Biochemist: A lone cysteine sits on a strand in the binding site of our target, the UPF0270 protein Pput_3967 from Pseudomonas putida.

The target is: MLIPYDQLQAETLTRLIEDFVTRDGTDNGDDTPLETRVLRVRQALAKGQAFILFDLESQQCQLLAKHDVPRELLE

The starting nanobody is: EVQLVESGGGLVQPGGSLRLSCAASGFTISSYWMSWVRQAPGKGLEWIGRIEPDGDKTYNPSLKSLVTISRDNSKNTLYLQMNSLRAEDTATYYCARWDEYHIGYTVILRPYWGQGTTVTVSS

Predicted starting complex, target first:
Amino acid sequence: MLIPYDQLQAETLTRLIEDFVTRDGTDNGDDTPLETRVLRVRQALAKGQAFILFDLESQQCQLLAKHDVPRELLE
Amino acid sequence: EVQLVESGGGLVQPGGSLRLSCAASGFTISSYWMSWVRQAPGKGLEWIGRIEPDGDKTYNPSLKSLVTISRDNSKNTLYLQMNSLRAEDTATYYCARWDEYHIGYTVILRPYWGQGTTVTVSS
């Protein structure tokens, strides 16, 4: 299921964003400050360009870009 | 033991109103983030909204004009008021407590919810 980003506690949301940025950002040799990358992801969530996917069976959350979200969840 | 019991569902005509109740036991609802979710037949779960311990409320934007969350702390009970109901609002409605935590770097949400209460909107 998709969870609206504003349904999570701020600490939880921040951890999801930081985990996403640190895991994906290192591939490009990108020296962009972490705070700037975090801000970009926060903006993407607010604009509907990124989403939080919750898997009920594993009870885990993951942050995904819109194009990675299963299309049935976007309808 | 944590227990949530939803009630107040039933058959209602389009345009009608209904108030759902969620009786909580084993914890104090005003100490937790509480939410309502629903599941239409053959569909996934949909978030309706939440209420925080301080009373702040946030709603799914697509439902915001139709629903109101409230609670009565003396009865340890959460409420969902629904208005202007439509056929697409037919679903099983659940109240939930969501515990948010981490195992290592993994974010976990652990839901506690009841059996749900079914609302059918039909003429």
């Amino acid at each position: 299921m998709l969870i609206p980003y504003d349904q999570l506690q701020a600490e939880t949301l921040t951890r999801l964003i930081e985990d996403f940025v640190t895991r994906d950002g290192t591939d490009n040799g990108d020296d962009t400050p972490l705070e700037t990358r975090v801000l970009r992801v926060r903006q993407a969530l607010a604009k509907g360009q990124a989403f939080i996917l919750f898997d009920l069976e594993s009870q885990q959350c993951q942050l995904l870009a819109k194009h990675d979200v299963p299309r049935e969840l976007l309808e | 033991e944590v227990q949530l019991v939803e009630s107040g569902g039933g058959l209602v005509q389009p345009g009608g109103s209904l108030r759902l109740s969620c009786a909580a036991s084993g914890f104090t609802i005003s100490s937790y983030w509480m939410s309502w979710v629903r599941q239409a037949p053959g569909k996934g779960l949909e978030w309706i909204g939440r209420i925080e311990p301080d009373g702040d409320k946030t709603y799914n934007p697509s439902l915001k004009s139709l629903v109101t969350i409230s609670r009565d702390n003396s009865k340890n009970t959460l409420y969902l008021q629904m208005n202007s109901l439509r056929a697409e609002d037919t679903a099983t409605y659940y109240c939930a407590r969501w515990d948010e935590y981490h195992i290592g770097y993994t974010v976990i949400l652990r839901p506690y919810w009841g059996q749900g209460t079914t609302v059918t909107v039909s003429s």

Numbering each chain sequentially, how do they meet?

Structural biologist: The binder's CDR3 pairs with the strand carrying that cysteine, Cys61, while CDR2 and the framework cover the target's N-terminal stretch. All the structures and binding effects we discuss are computed, not measured.

Biochemist: In CDR3, His102 packs against and hydrogen-bonds to target Arg15. What does His102Leu do?

Structural biologist: Predicted binding is about the same, so the starting design remains our baseline. Leucine keeps the packing without the hydrogen bond, suggesting that bond adds little.

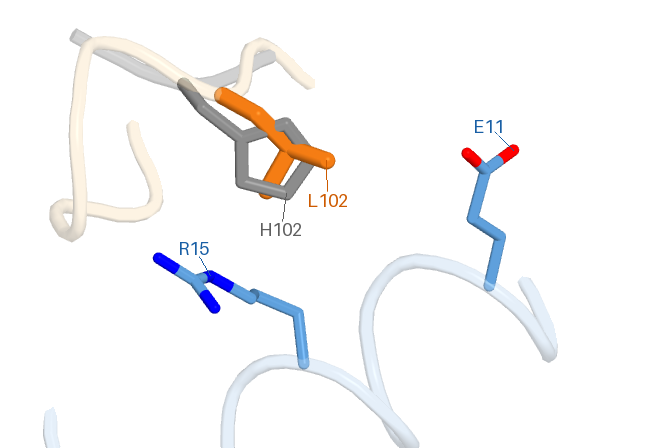
His102Leu beside target Glu11 and Arg15, with the old side chain gray, the new one orange and target residues blue. These views use one predicted model apiece and draw its polar contacts as dashes; the text follows the consensus of the predictions, so the two can differ.

Biochemist: Thr58 in CDR2 rests against target Asp6. What about Thr58Gly?

Structural biologist: Predicted binding is stronger, and this mutant becomes the baseline. Glycine only grazes target Gln7, but binder Trp33 now packs against that residue. Removing the side chain may let CDR2 settle more comfortably.

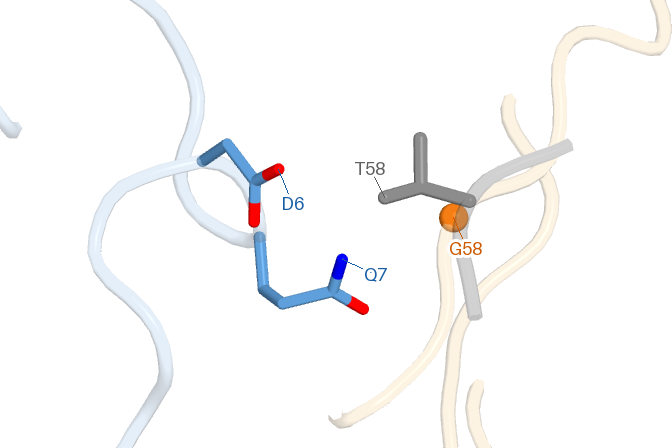
Thr58Gly with target Asp6 and Gln7.

Biochemist: Binder Arg50 hydrogen-bonds to the backbone of target Asp6 and also engages Gln7. And Arg50Lys?

Structural biologist: It is predicted to bind more tightly, so we carry it forward. Lysine keeps Gln7 and releases Asp6. Some contacts with target Gln9 go, but binder Val37, Tyr59 and Pro111 gain contacts with target Met1, Gln7 and Phe54, respectively. Shedding the broad guanidinium group perhaps improves the overall seating.

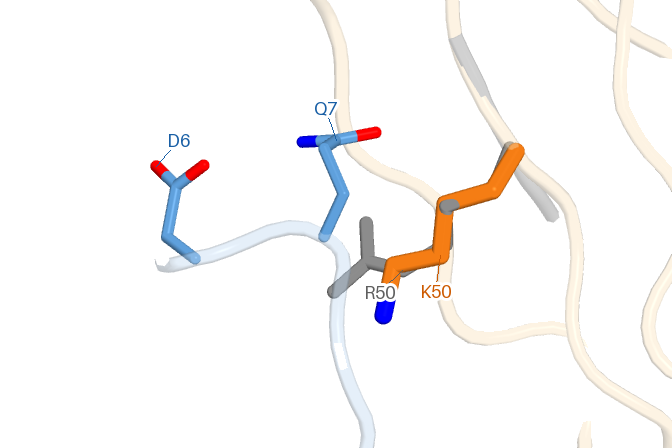
Arg50Lys with target Asp6 and Gln7.

Biochemist: Val107 in CDR3 nestles against target Arg15, Leu16 and Cys61, pairing backbones with the cysteine. How does Val107Tyr fare?

Structural biologist: Predicted binding is weaker, so valine stays. Tyrosine loses those contacts and merely brushes target Gln59 and Gln60. Its ring is probably too large for the space between helix and strand.

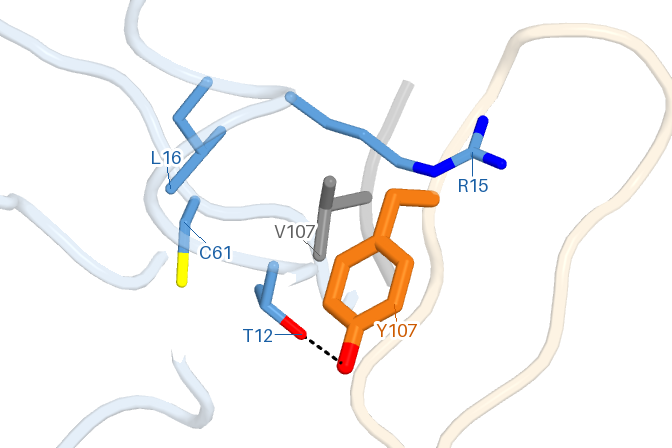
Val107Tyr with target Thr12, Arg15, Leu16 and Cys61.

Biochemist: Binder Gly58 hardly reaches target Gln7. What happens with Gly58Ser?

Structural biologist: The predicted effect is strongly negative. Serine hydrogen-bonds to Gln7, but binder Tyr59 loses its bond there, and framework contacts with target Met1 and Pro4 are lost. Even a small side chain may displace its neighbours.

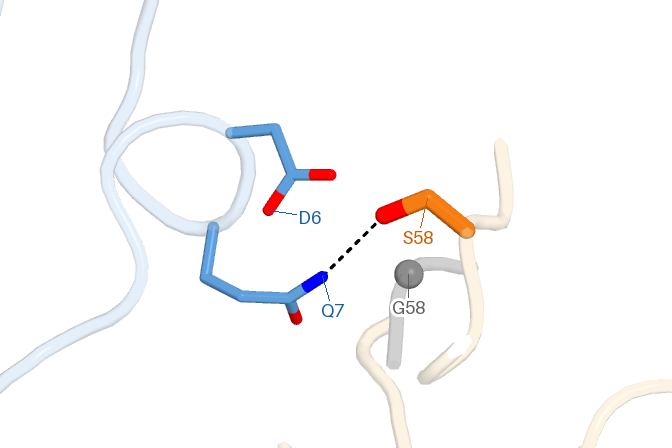
Gly58Ser with target Asp6 and Gln7.

Biochemist: Tyr59 in CDR2 has a backbone hydrogen bond to target Gln7. Does Tyr59His matter?

Structural biologist: The predicted effect is neutral, and the baseline stands. The bond persists, as one would expect of a main-chain contact.

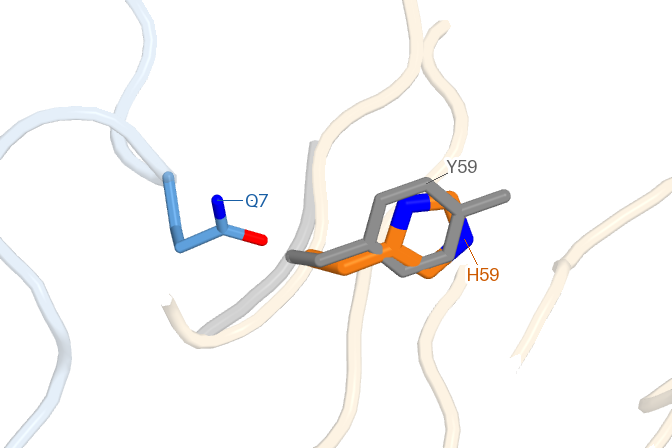
Tyr59His with target Gln7.

Biochemist: Back at binder His102, against target Arg15, what about His102Tyr?

Structural biologist: Predicted binding hardly moves, so we keep histidine. Tyrosine lies against target Glu11 and Arg15 and hydrogen-bonds to Thr12, while binder Glu100 and Val107 lose packing on that helix. The gains and losses may cancel.

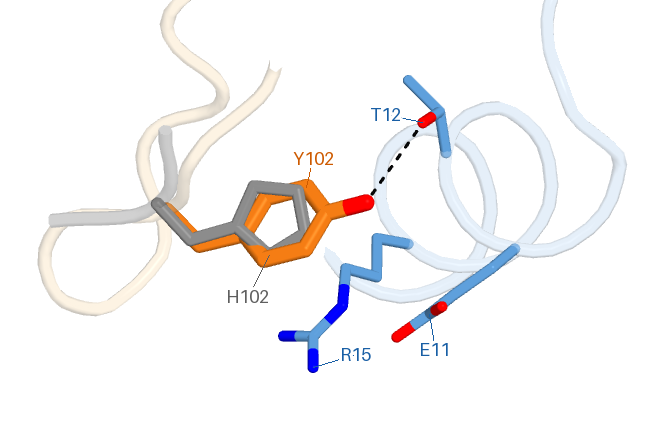
His102Tyr with target Glu11, Thr12 and Arg15.

Biochemist: And Val107Gln, where the binder's valine meets target Arg15, Leu16 and Cys61?

Structural biologist: That mutant is far less likely to bind, by the model. No reliable placement emerges, so I can't describe its contacts. A longer, polar side chain probably suits this snug, largely nonpolar spot poorly.

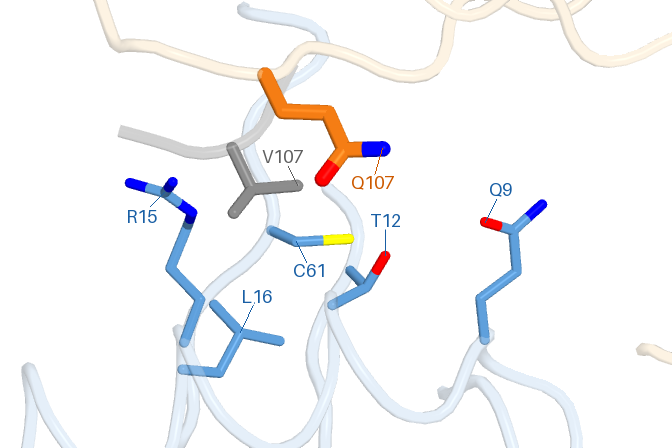
Val107Gln laid onto the baseline pose, with target Gln9, Thr12, Arg15, Leu16 and Cys61.

Biochemist: Binder Lys50 has packing and a backbone hydrogen bond with target Gln7. What does Lys50Pro do?

Structural biologist: It is predicted to bind about equally well, and lysine stays. Proline still touches Gln7, without the bond. This suggests the earlier gain owes more to removing arginine than to anything special about lysine.

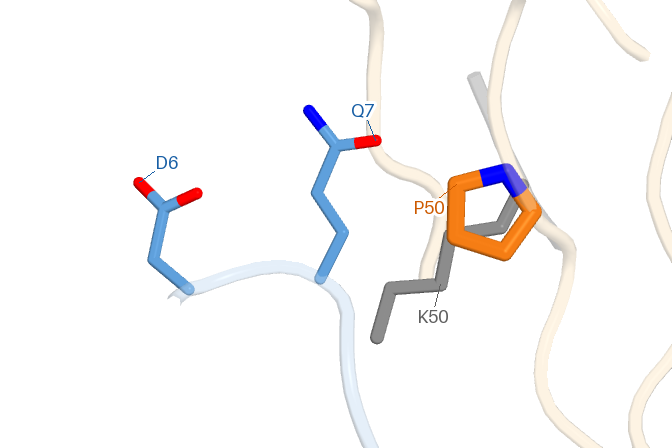
Lys50Pro with target Asp6 and Gln7.

Biochemist: What about Tyr59Ile, at the binder tyrosine whose backbone bonds to target Gln7?

Structural biologist: Predicted binding is essentially unchanged, and tyrosine stays. The bond survives with a branched aliphatic residue too, so the side chain seems to matter little.

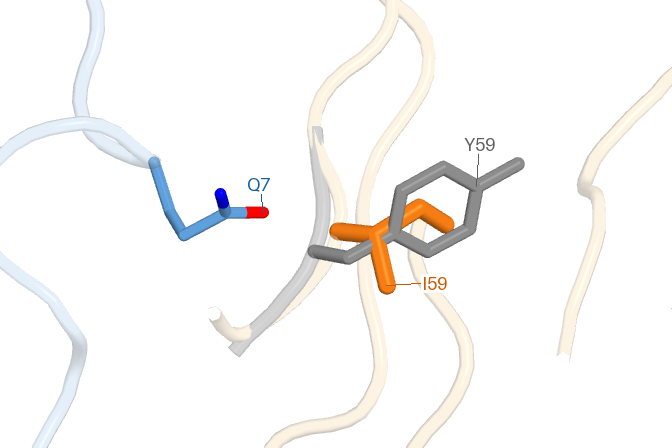
Tyr59Ile with target Gln7.

Biochemist: Binder Gly58 just skims target Gln7. How does Gly58Leu compare?

Structural biologist: It is predicted to bind much more weakly. Leucine reaches target Asp6, but binder Trp47 loses its hydrogen bond to Gln7, and binder Trp33 and Val37 leave target Leu8 and Met1. The added bulk likely shifts this face of the nanobody.

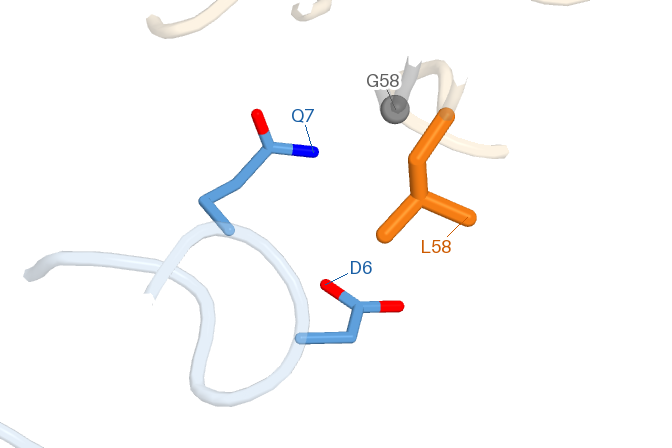
Gly58Leu with target Asp6 and Gln7.

Biochemist: And Gly58Tyr, at that same glycine near target Gln7?

Structural biologist: This change is predicted to destabilize the complex greatly, so glycine remains. The ring lies against Gln7, while binder Trp33 and Val107 lose packing with target Leu8 and Cys61. Glycine outperforms threonine, serine, leucine and tyrosine, suggesting tight space or a backbone shape that favors it.

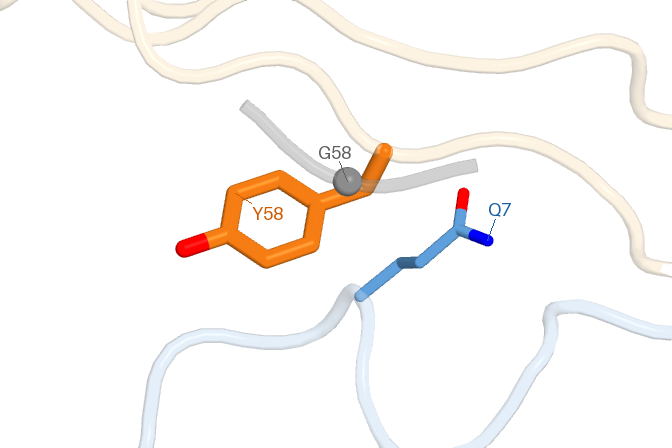
Gly58Tyr with target Gln7.

Biochemist: Trp98 in CDR3 contacts target Met1 and Phe54. What follows from Trp98Phe?

Structural biologist: The mutant is about as likely to bind, by the model, and the baseline holds. Phenylalanine gives up Met1 but retains Phe54, so a smaller aromatic ring appears sufficient.

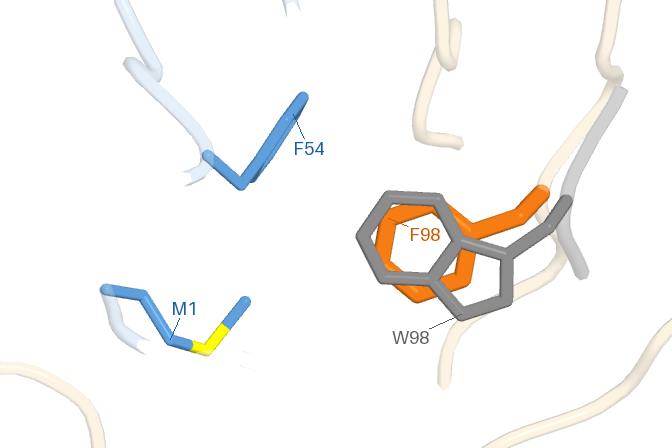
Trp98Phe with target Met1 and Phe54.

Biochemist: Leu109 in CDR3 sits against target Phe54 and Cys61 and pairs backbones with Gln59. What about Leu109Gly?

Structural biologist: Predicted binding is far weaker, and the model finds no convincing arrangement for the complex. Glycine removes the nonpolar side chain and may also loosen the paired strand.

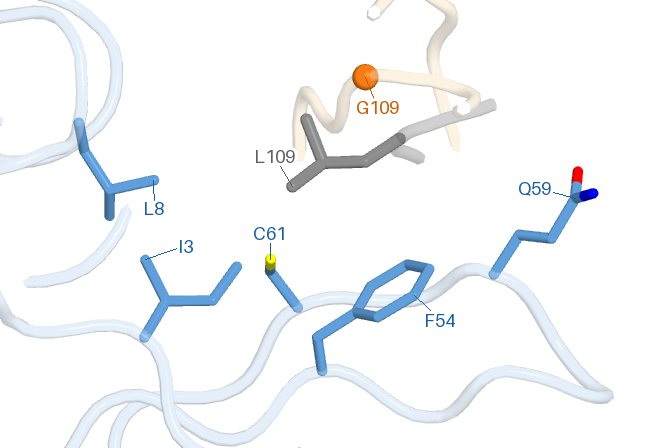
Leu109Gly laid onto the baseline pose, with target Ile3, Leu8, Phe54, Gln59 and Cys61.

Biochemist: And Leu109Asn, replacing the same leucine beside target Phe54 and Cys61?

Structural biologist: The predicted effect is again sharply negative, with no trustworthy pose, so leucine stays. Asparagine is near leucine in shape but polar, which suggests this patch needs hydrophobic contact as well as filling.

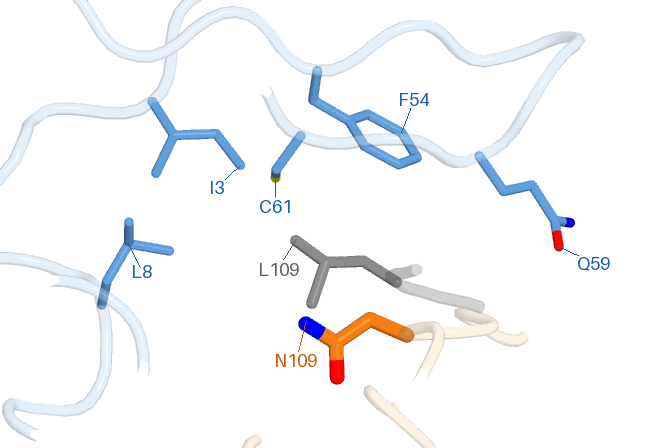
Leu109Asn laid onto the baseline pose, with target Ile3, Leu8, Phe54, Gln59 and Cys61.

Biochemist: Glu52 in CDR2 makes glancing contact with target Gln7 and Gln9. What does Glu52Phe do?

Structural biologist: It is predicted to stabilize the complex and joins the baseline. Phenylalanine packs against target Leu8 and Gln9, with other contacts unchanged. The ring probably covers nonpolar surface that a charged carboxylate suits poorly.

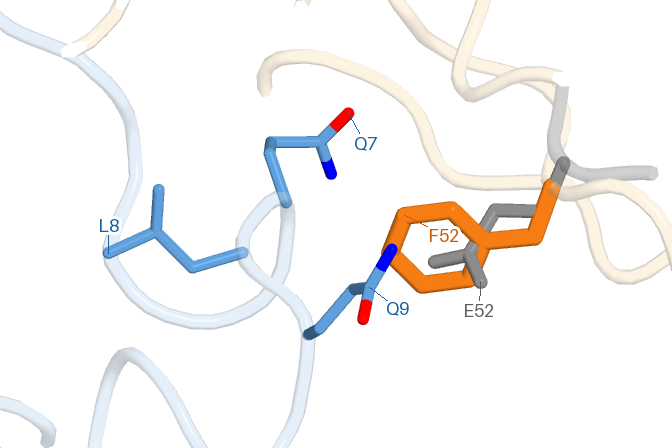
Glu52Phe with target Gln7, Leu8 and Gln9.

Biochemist: Which design comes out best overall?

Structural biologist: Arg50Lys+Glu52Phe+Thr58Gly, whose predicted binding is far stronger than the starting design's, with a confidently modelled interface.

Its sequence is: EVQLVESGGGLVQPGGSLRLSCAASGFTISSYWMSWVRQAPGKGLEWIGKIFPDGDKGYNPSLKSLVTISRDNSKNTLYLQMNSLRAEDTATYYCARWDEYHIGYTVILRPYWGQGTTVTVSS

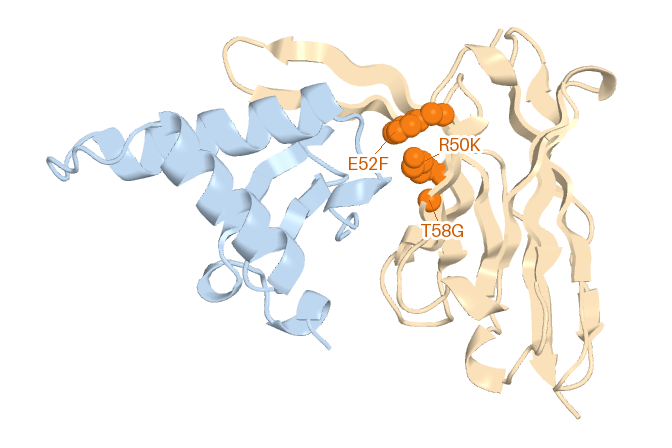
The final complex, with the target pale blue, the binder pale orange and side chains that differ from the start as orange spheres.

Biochemist: So what does this target want from a binder?

Structural biologist: The predictions favor a CDR3 that pairs backbones with target Gln59 and Cys61, anchored by aliphatic side chains: compact Val107 against target Arg15, Leu16 and Cys61, and Leu109 against target Phe54 and Cys61. In CDR2, they favor glycine at 58, phenylalanine at 52 over target Leu8, and lysine or proline rather than arginine at 50. Framework Trp47 covers the target's N-terminal stretch, though no mutant tests it.

Binder positions 59 and 102 tolerate the alternatives tried, and 98 accepts either tryptophan or phenylalanine. The predictions argue against bulky or polar residues at 107, glycine or a polar residue at 109, and adding a side chain at 58, even one that makes a hydrogen bond of its own.